User: A lysine sits on a loop beside a helix in this target, a KTSC domain-containing protein from Alkalihalobacterium. How does the nanobody binder meet it?

Target: MTLSYTTIDTENIESIAYDKTTKKFHVRFKTGEIFVYYAVTEQSYVSFMASNEKENYYLKMIKGKYEERKVS

Starting nanobody: QVQLQESGGGLVQAGGSLRLSCAGSGRLSDYDSLAWFRQAPGKEREFVSSISTDDGRTVYRDSVKGRFTIARDNAANAVYLQMNSLKPEDTAVYYCAAFDFGQGLVYWGQGTQVTVSS

This is the structural model for those sequences.
Amino acid sequence: MTLSYTTIDTENIESIAYDKTTKKFHVRFKTGEIFVYYAVTEQSYVSFMASNEKENYYLKMIKGKYEERKVS
Amino acid sequence: QVQLQESGGGLVQAGGSLRLSCAGSGRLSDYDSLAWFRQAPGKEREFVSSISTDDGRTVYRDSVKGRFTIARDNAANAVYLQMNSLKPEDTAVYYCAAFDFGQGLVYWGQGTQVTVSS
């Protein structure tokens, strides 16, 4: 099954994707870099999706709070 | 694309109970997660509770755990929030939301006011 990215076009983030089965949260930056965050709960993802300030939410609640791997 | 409409809000004394309902124009079981959020004046909208449509797993904000219960009724095409032991800090506009993870979309209701007097 192909993971589908959704454009959110913040200052630094181009697009995101969430795989609820594996709990992997993918973040593609406008630089082309892609980071994968592991064990991201559905609560965290729905709160991110619901945020009016998505890049701020990412910096405060995702970045540095979950295991991270650069894949691009 | 779903349209969501909340109902059941109102004025209640501290310690009281309310049950919120959210009706969908489309099949709510087609979404990945159904949730309740709330927004008090001057504050950002905050997560209250969610229910996963595939396995029924529920999640609650810590401050409401044990007092609030989220449930869905597929036959009625609705999601509910039972709110018990209400406190003044629960005063907010409550919003129903449906999440499409594959498309990265969130659909919001118009909100229902809950006011808890001391």

Expert: All structures here, and all verdicts on whether binding rises, falls or holds, are computed rather than measured. Numbering is sequential along each chain. That lysine, Lys20, forms salt bridges with the binder's Asp32 and Asp54. The binder's Phe101 lies against target Tyr18, Lys20, Glu42, Tyr45, Val46 and Met49, while its Phe37, Phe47, Phe99 and Trp108 also cover the helix.

User: What does histidine in place of Gly102, in the binder's CDR3, do?

Expert: It is expected to reduce affinity sharply. Glycine only grazes target Ser4 and Thr6, and the mutant has no reliable pose. The loop may need glycine's small size or flexibility.

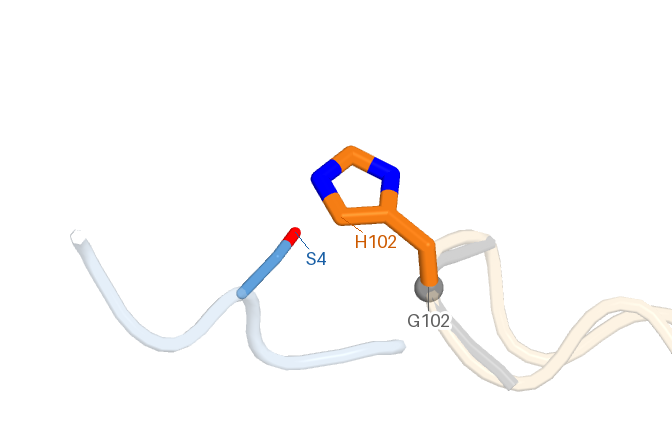
Histidine in place of Gly102 near target Ser4, overlaid on the earlier pose, with the old side chain gray, the new orange and target residues blue. Here and below, any dashes link polar atoms that lie close in one sampled model; some don't hold up in repeat predictions, and the text doesn't count them.

User: And glutamate in place of Asp32, tyrosine in place of Val59 and valine in place of Phe99?

Expert: Predicted affinity is far lower, with no dependable pose. The original residues contact target Lys20, Gln43, and Val46 with Met49, respectively, so any swap could be responsible.

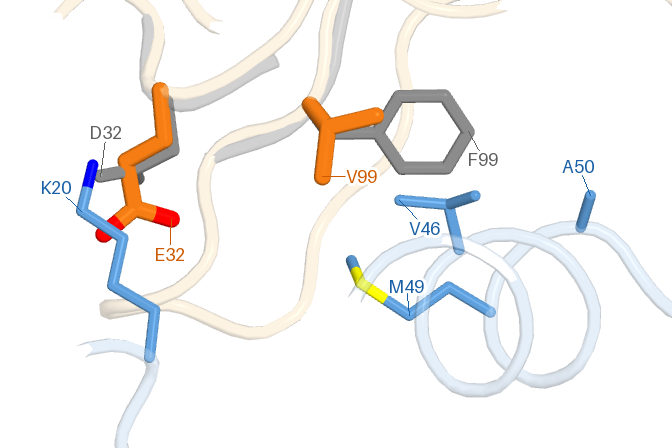
Binder Glu32 and Val99 overlaid on the earlier pose, near target Lys20, Val46 and Met49.

User: What about aspartate in place of Ser52, in CDR2?

Expert: That is a predicted gain. Serine scarcely reaches target Glu42, whereas aspartate packs against it and forms a salt bridge with Lys20. The bridge apparently outweighs having two negative charges close together. This becomes the best design so far.

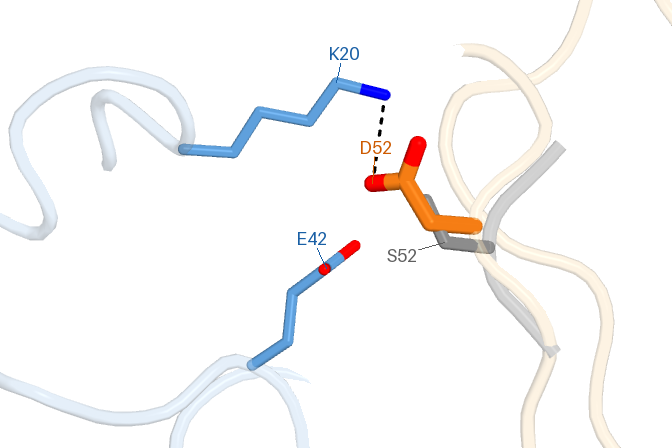
Aspartate in place of Ser52, with target Lys20 and Glu42.

User: Building on that, histidine in place of Arg57, tryptophan in place of Phe99 and leucine in place of Gly102?

Expert: The predicted loss is large, and the binding pose is uncertain. Removing Arg57's positive charge near target Lys23 might help, but the added bulk in CDR3 may crowd the interface.

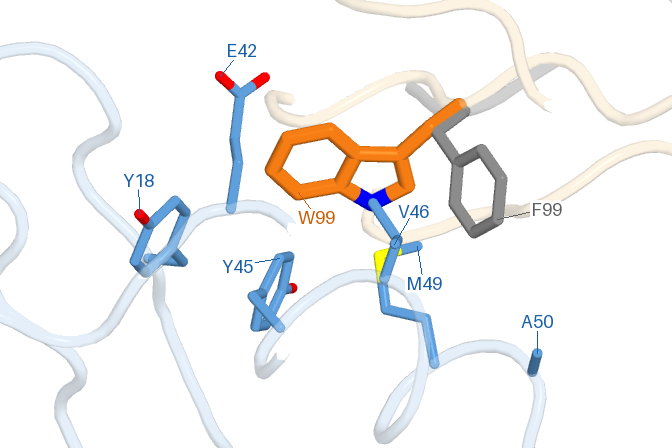
Tryptophan in place of Phe99, overlaid on the earlier pose near target Tyr45, Val46 and Met49.

User: Asparagine in place of Asp32, leucine in place of Asp52 and valine in place of Leu105?

Expert: These are expected to reduce affinity greatly, and no convincing pose emerges. Leu105 only brushes target Met49, so removing two of Lys20's charged partners is the likelier cause.

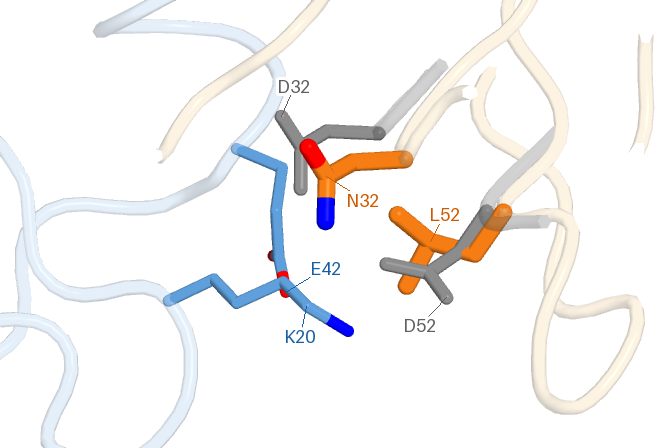
Binder Leu52 and Asn32, with target Lys20 and Glu42.

User: How about glutamate in place of Asp54, valine in place of Phe99 and tryptophan in place of Val106?

Expert: Predicted affinity drops steeply, without a trustworthy pose. Glutamate keeps the charge that pairs with target Lys20 but lengthens its reach. The other swaps reshape the packing around target Met49, and their effects cannot be separated.

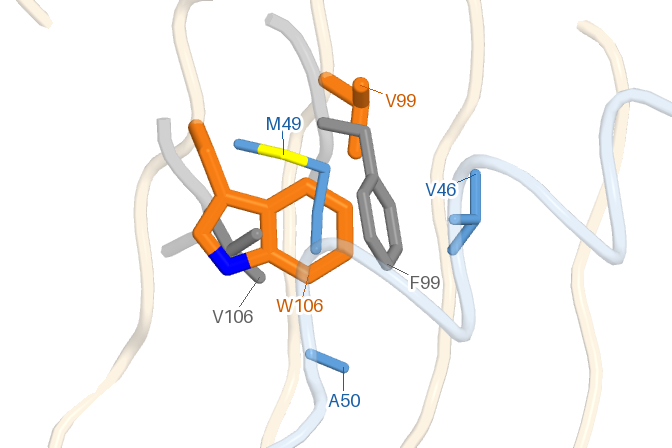
Binder Trp106 and Val99, with target Val46, Met49 and Ala50.

User: Suppose tyrosine goes in place of each of Ser33, Thr53 and Arg57?

Expert: Predicted affinity is lower. Tyr33 presses on target Glu42 and Val46, which serine hardly touches, but the other tyrosines find no lasting contact. The binder's Phe47 also loses Val46, so the new packing may displace the old.

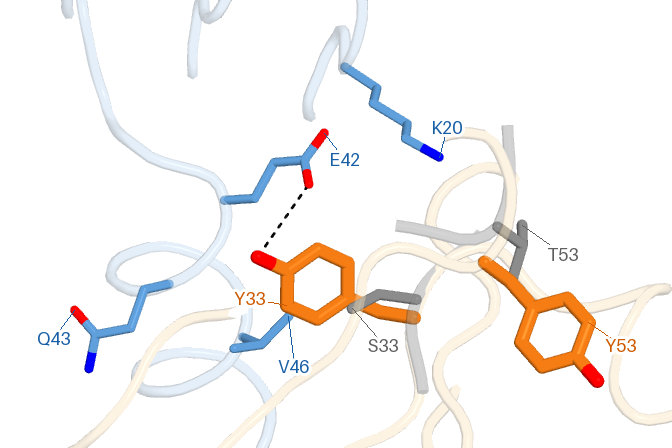
Binder Tyr33 and Tyr53, with target Lys20, Glu42, Gln43 and Val46.

User: Leucine in place of Asp32, phenylalanine in place of Asp54 and tryptophan in place of Arg57?

Expert: A large predicted loss follows, and the mutant cannot be placed reliably. Two salt-bridge partners of target Lys20 become hydrophobic, which probably leaves its charge poorly compensated.

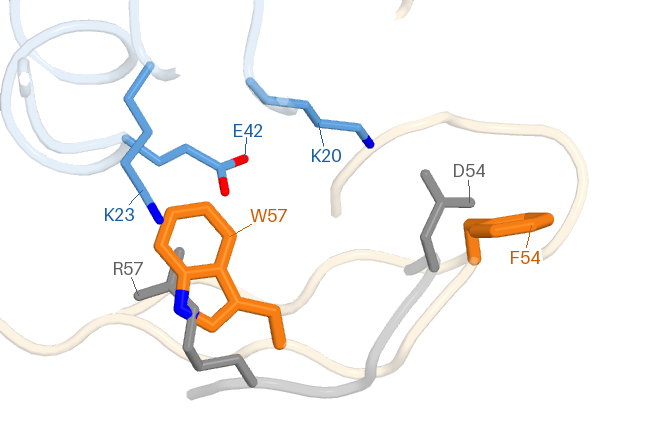
Binder Trp57 and Phe54, with target Lys20, Lys23 and Glu42.

User: And just leucine in place of Val59?

Expert: Predicted affinity is essentially unchanged. The longer CDR2 side chain keeps target Gln43 and also reaches Glu42, to no evident benefit. The Asp52 mutant remains the best design so far.

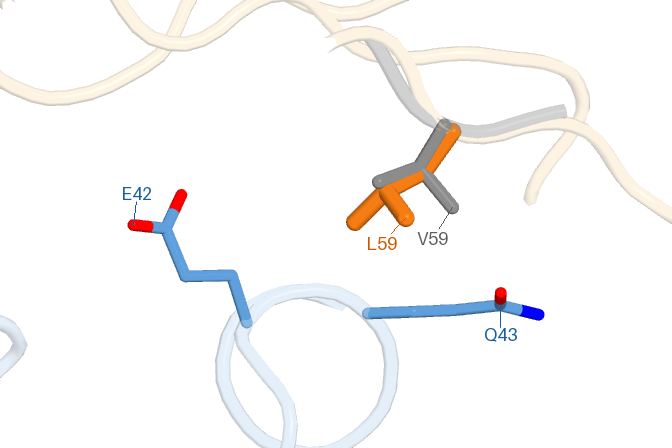
Leucine in place of Val59, with target Glu42 and Gln43.

User: What of glutamate in place of Asp52, leucine in place of Gly102 and isoleucine in place of Val106?

Expert: Predicted affinity is much lower. Glu52 loses the bridge to target Lys20 yet stays near negative Glu42, suggesting that length matters as well as charge. Leu102 adds no packing, though Ile106 gains target Ala50. Backbone hydrogen bonds from binder Asp32 to Lys20 and binder Gln103 to Thr6 also disappear.

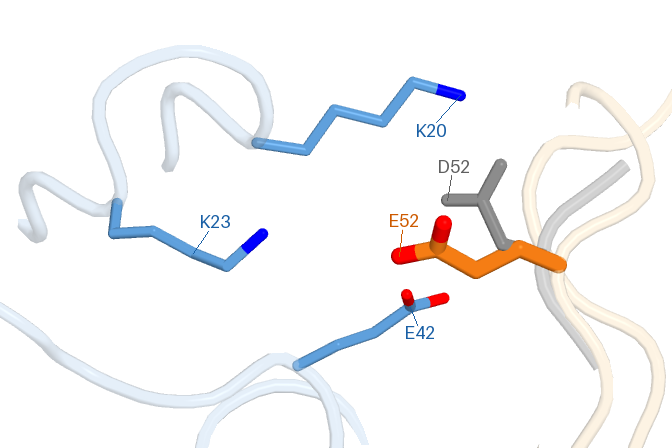
Glutamate in place of Asp52, with target Lys20, Lys23 and Glu42.

User: Lysine in place of Ser33, tryptophan in place of Asp54 and leucine in place of Phe99?

Expert: This mutant is expected to reduce affinity severely, and its pose is unresolved. Lysine might pair with target Glu42, but the other swaps remove a bridge to Lys20 and an aromatic ring from the helix.

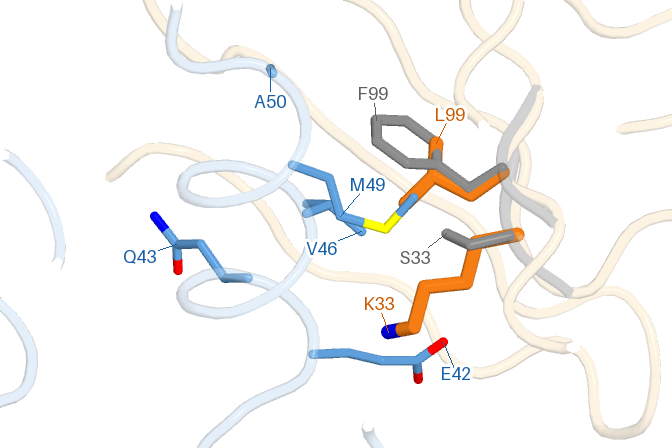
Binder Leu99 and Lys33 overlaid on the earlier pose, near target Glu42, Val46 and Met49.

User: Arginine in place of Asp52, tryptophan in place of Thr53 and valine in place of Asp54?

Expert: The result is a heavy predicted loss, with no credible pose. CDR2 gives up both bridges to target Lys20 and gains a positive charge that may repel it.

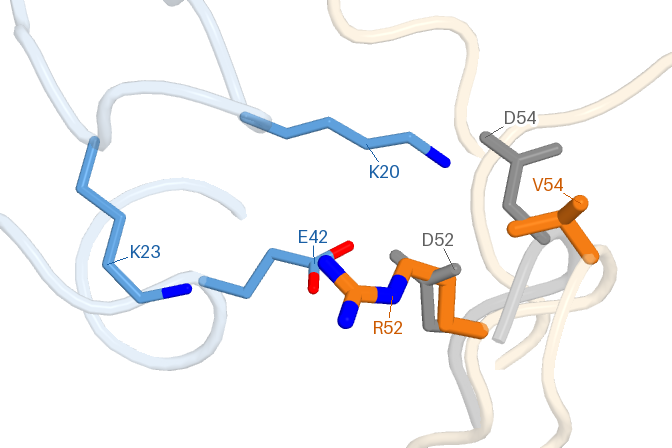
Binder Arg52 and Val54 overlaid on the earlier pose, near target Lys20, Lys23 and Glu42.

User: Histidine in place of Asp52, leucine in place of Val59 and asparagine in place of Leu105?

Expert: Predicted affinity falls a long way, and the pose is doubtful. Leu59 alone is tolerated, so suspicion falls on losing Asp52's bridge to target Lys20, or on polar Asn105 near target Met49.

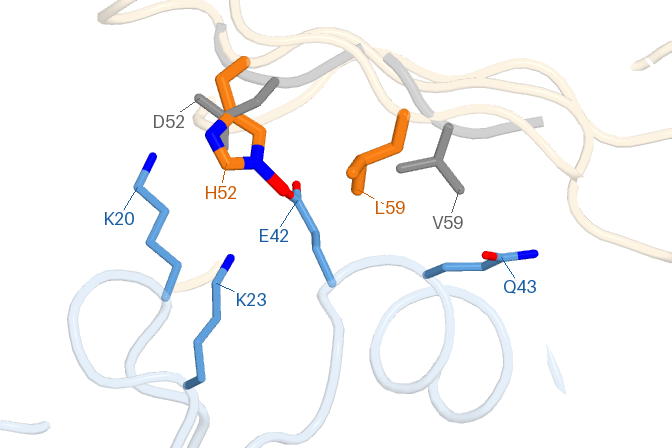
Binder His52 and Leu59, with target Lys20, Glu42 and Gln43.

User: Phenylalanine in place of Tyr31, leucine in place of Val59 and alanine in place of Gly104?

Expert: Together they are expected to enhance affinity, and all three carry forward. Ala104 packs against target Thr6, which glycine only skims, and the backbone hydrogen bond to Thr6 shifts from binder Gln103 to Gly102. Leu59 again reaches Glu42, and the binder's Phe37 gains target Ser47. Position 31 has no stable contact either way. CDR3 may sit more snugly, but no swap can take sole credit.

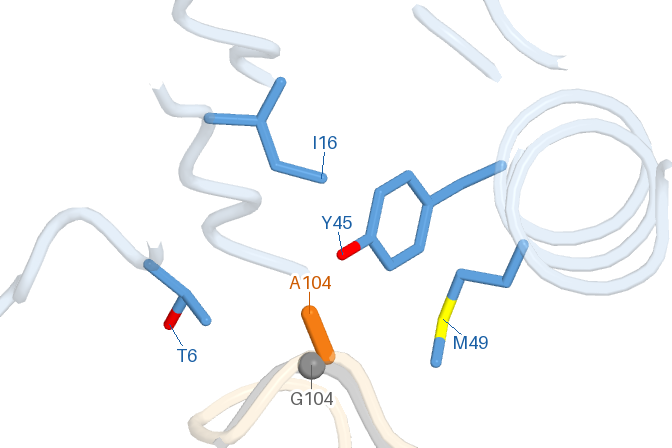
Alanine in place of Gly104, with target Thr6, Ile16, Tyr45 and Met49.

User: From there, asparagine in place of Asp30, isoleucine in place of Arg57 and arginine in place of Gln103?

Expert: Predicted affinity is higher, making this the best design so far. The contacts do not explain why: before and after, positions 30 and 57 have no consistent partner, and 103 only grazes target Thr6.

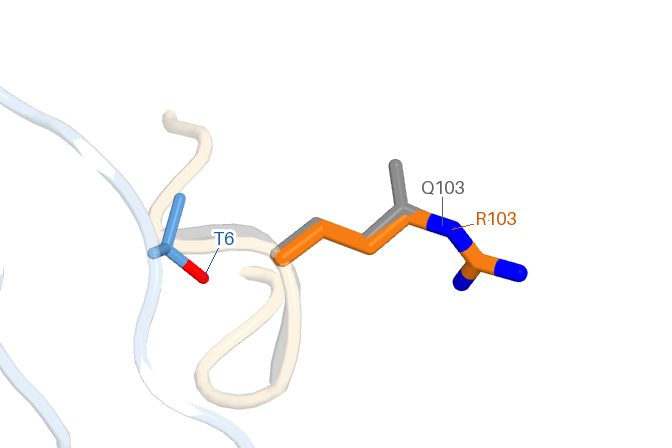
Arginine in place of Gln103, with target Thr6.

User: What does tryptophan in place of Phe99 do by itself?

Expert: It brings a large predicted loss. Tryptophan still meets target Val46 and Met49, but binder Phe101 loses Met49, Phe37 loses Ser47 and Leu59 loses Glu42. The larger ring seems to push its neighbors off the helix.

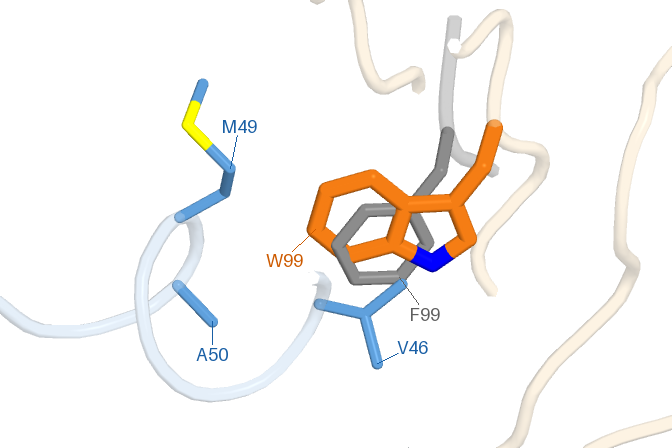
Tryptophan in place of Phe99, with target Val46, Met49 and Ala50.

User: And glutamate in place of Leu59, arginine in place of Phe99 and asparagine in place of Gly102?

Expert: Predicted affinity is far lower, with no secure pose. The swaps put negative charge beside target Glu42, put positive charge on hydrophobic Val46 and Met49, and alter the glycine bonded to Thr6. Each could contribute.

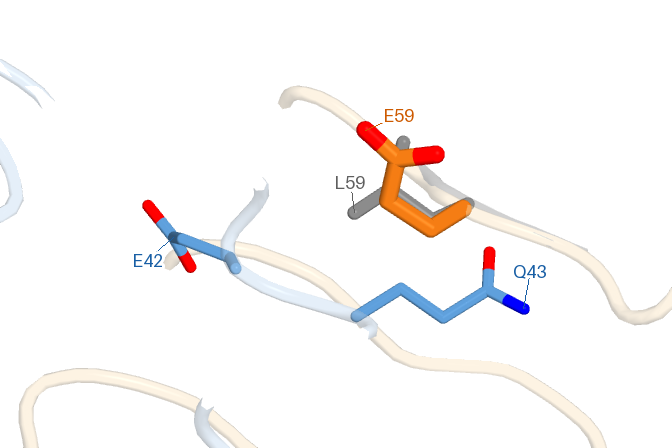
Glutamate in place of Leu59, overlaid on the earlier pose near target Glu42 and Gln43.

User: Which design is best overall?

Expert: The one carrying Asn30, Phe31, Asp52, Ile57, Leu59, Arg103 and Ala104. Its predicted affinity is far higher than at the start, and its interface is modelled with confidence.

Final nanobody: QVQLQESGGGLVQAGGSLRLSCAGSGRLSNFDSLAWFRQAPGKEREFVSSIDTDDGITLYRDSVKGRFTIARDNAANAVYLQMNSLKPEDTAVYYCAAFDFGRALVYWGQGTQVTVSS

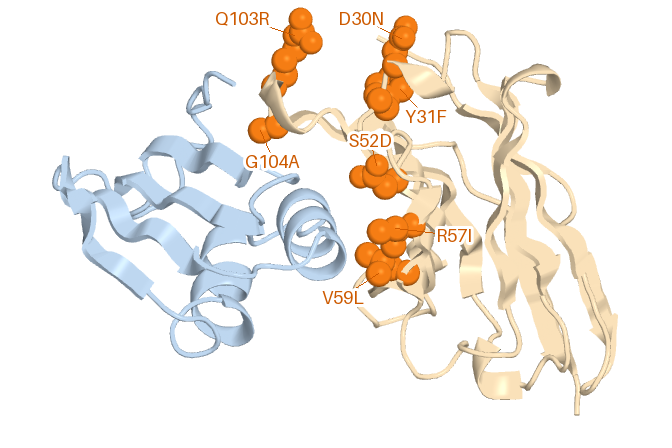
The final complex, target pale blue and binder pale orange, with side chains that differ from the start as orange spheres.

User: So what does this target want from a binder?

Expert: The predictions favor short, negative side chains around target Lys20, namely aspartates at binder positions 32, 52 and 54, though only 52 is tested alone. On the helix around target Val46, Met49 and Ala50, they favor binder Phe99 amid the aromatic Phe37, Phe47, Phe101 and Trp108, which are never varied. Beside target Thr6, small residues fit, with glycine at 102 and alanine at 104, while position 59 accepts valine or leucine.

The predictions argue against tryptophan at 99 and histidine at 102. Less directly, they discourage any other replacement at those positions, and removing or lengthening the aspartates around Lys20.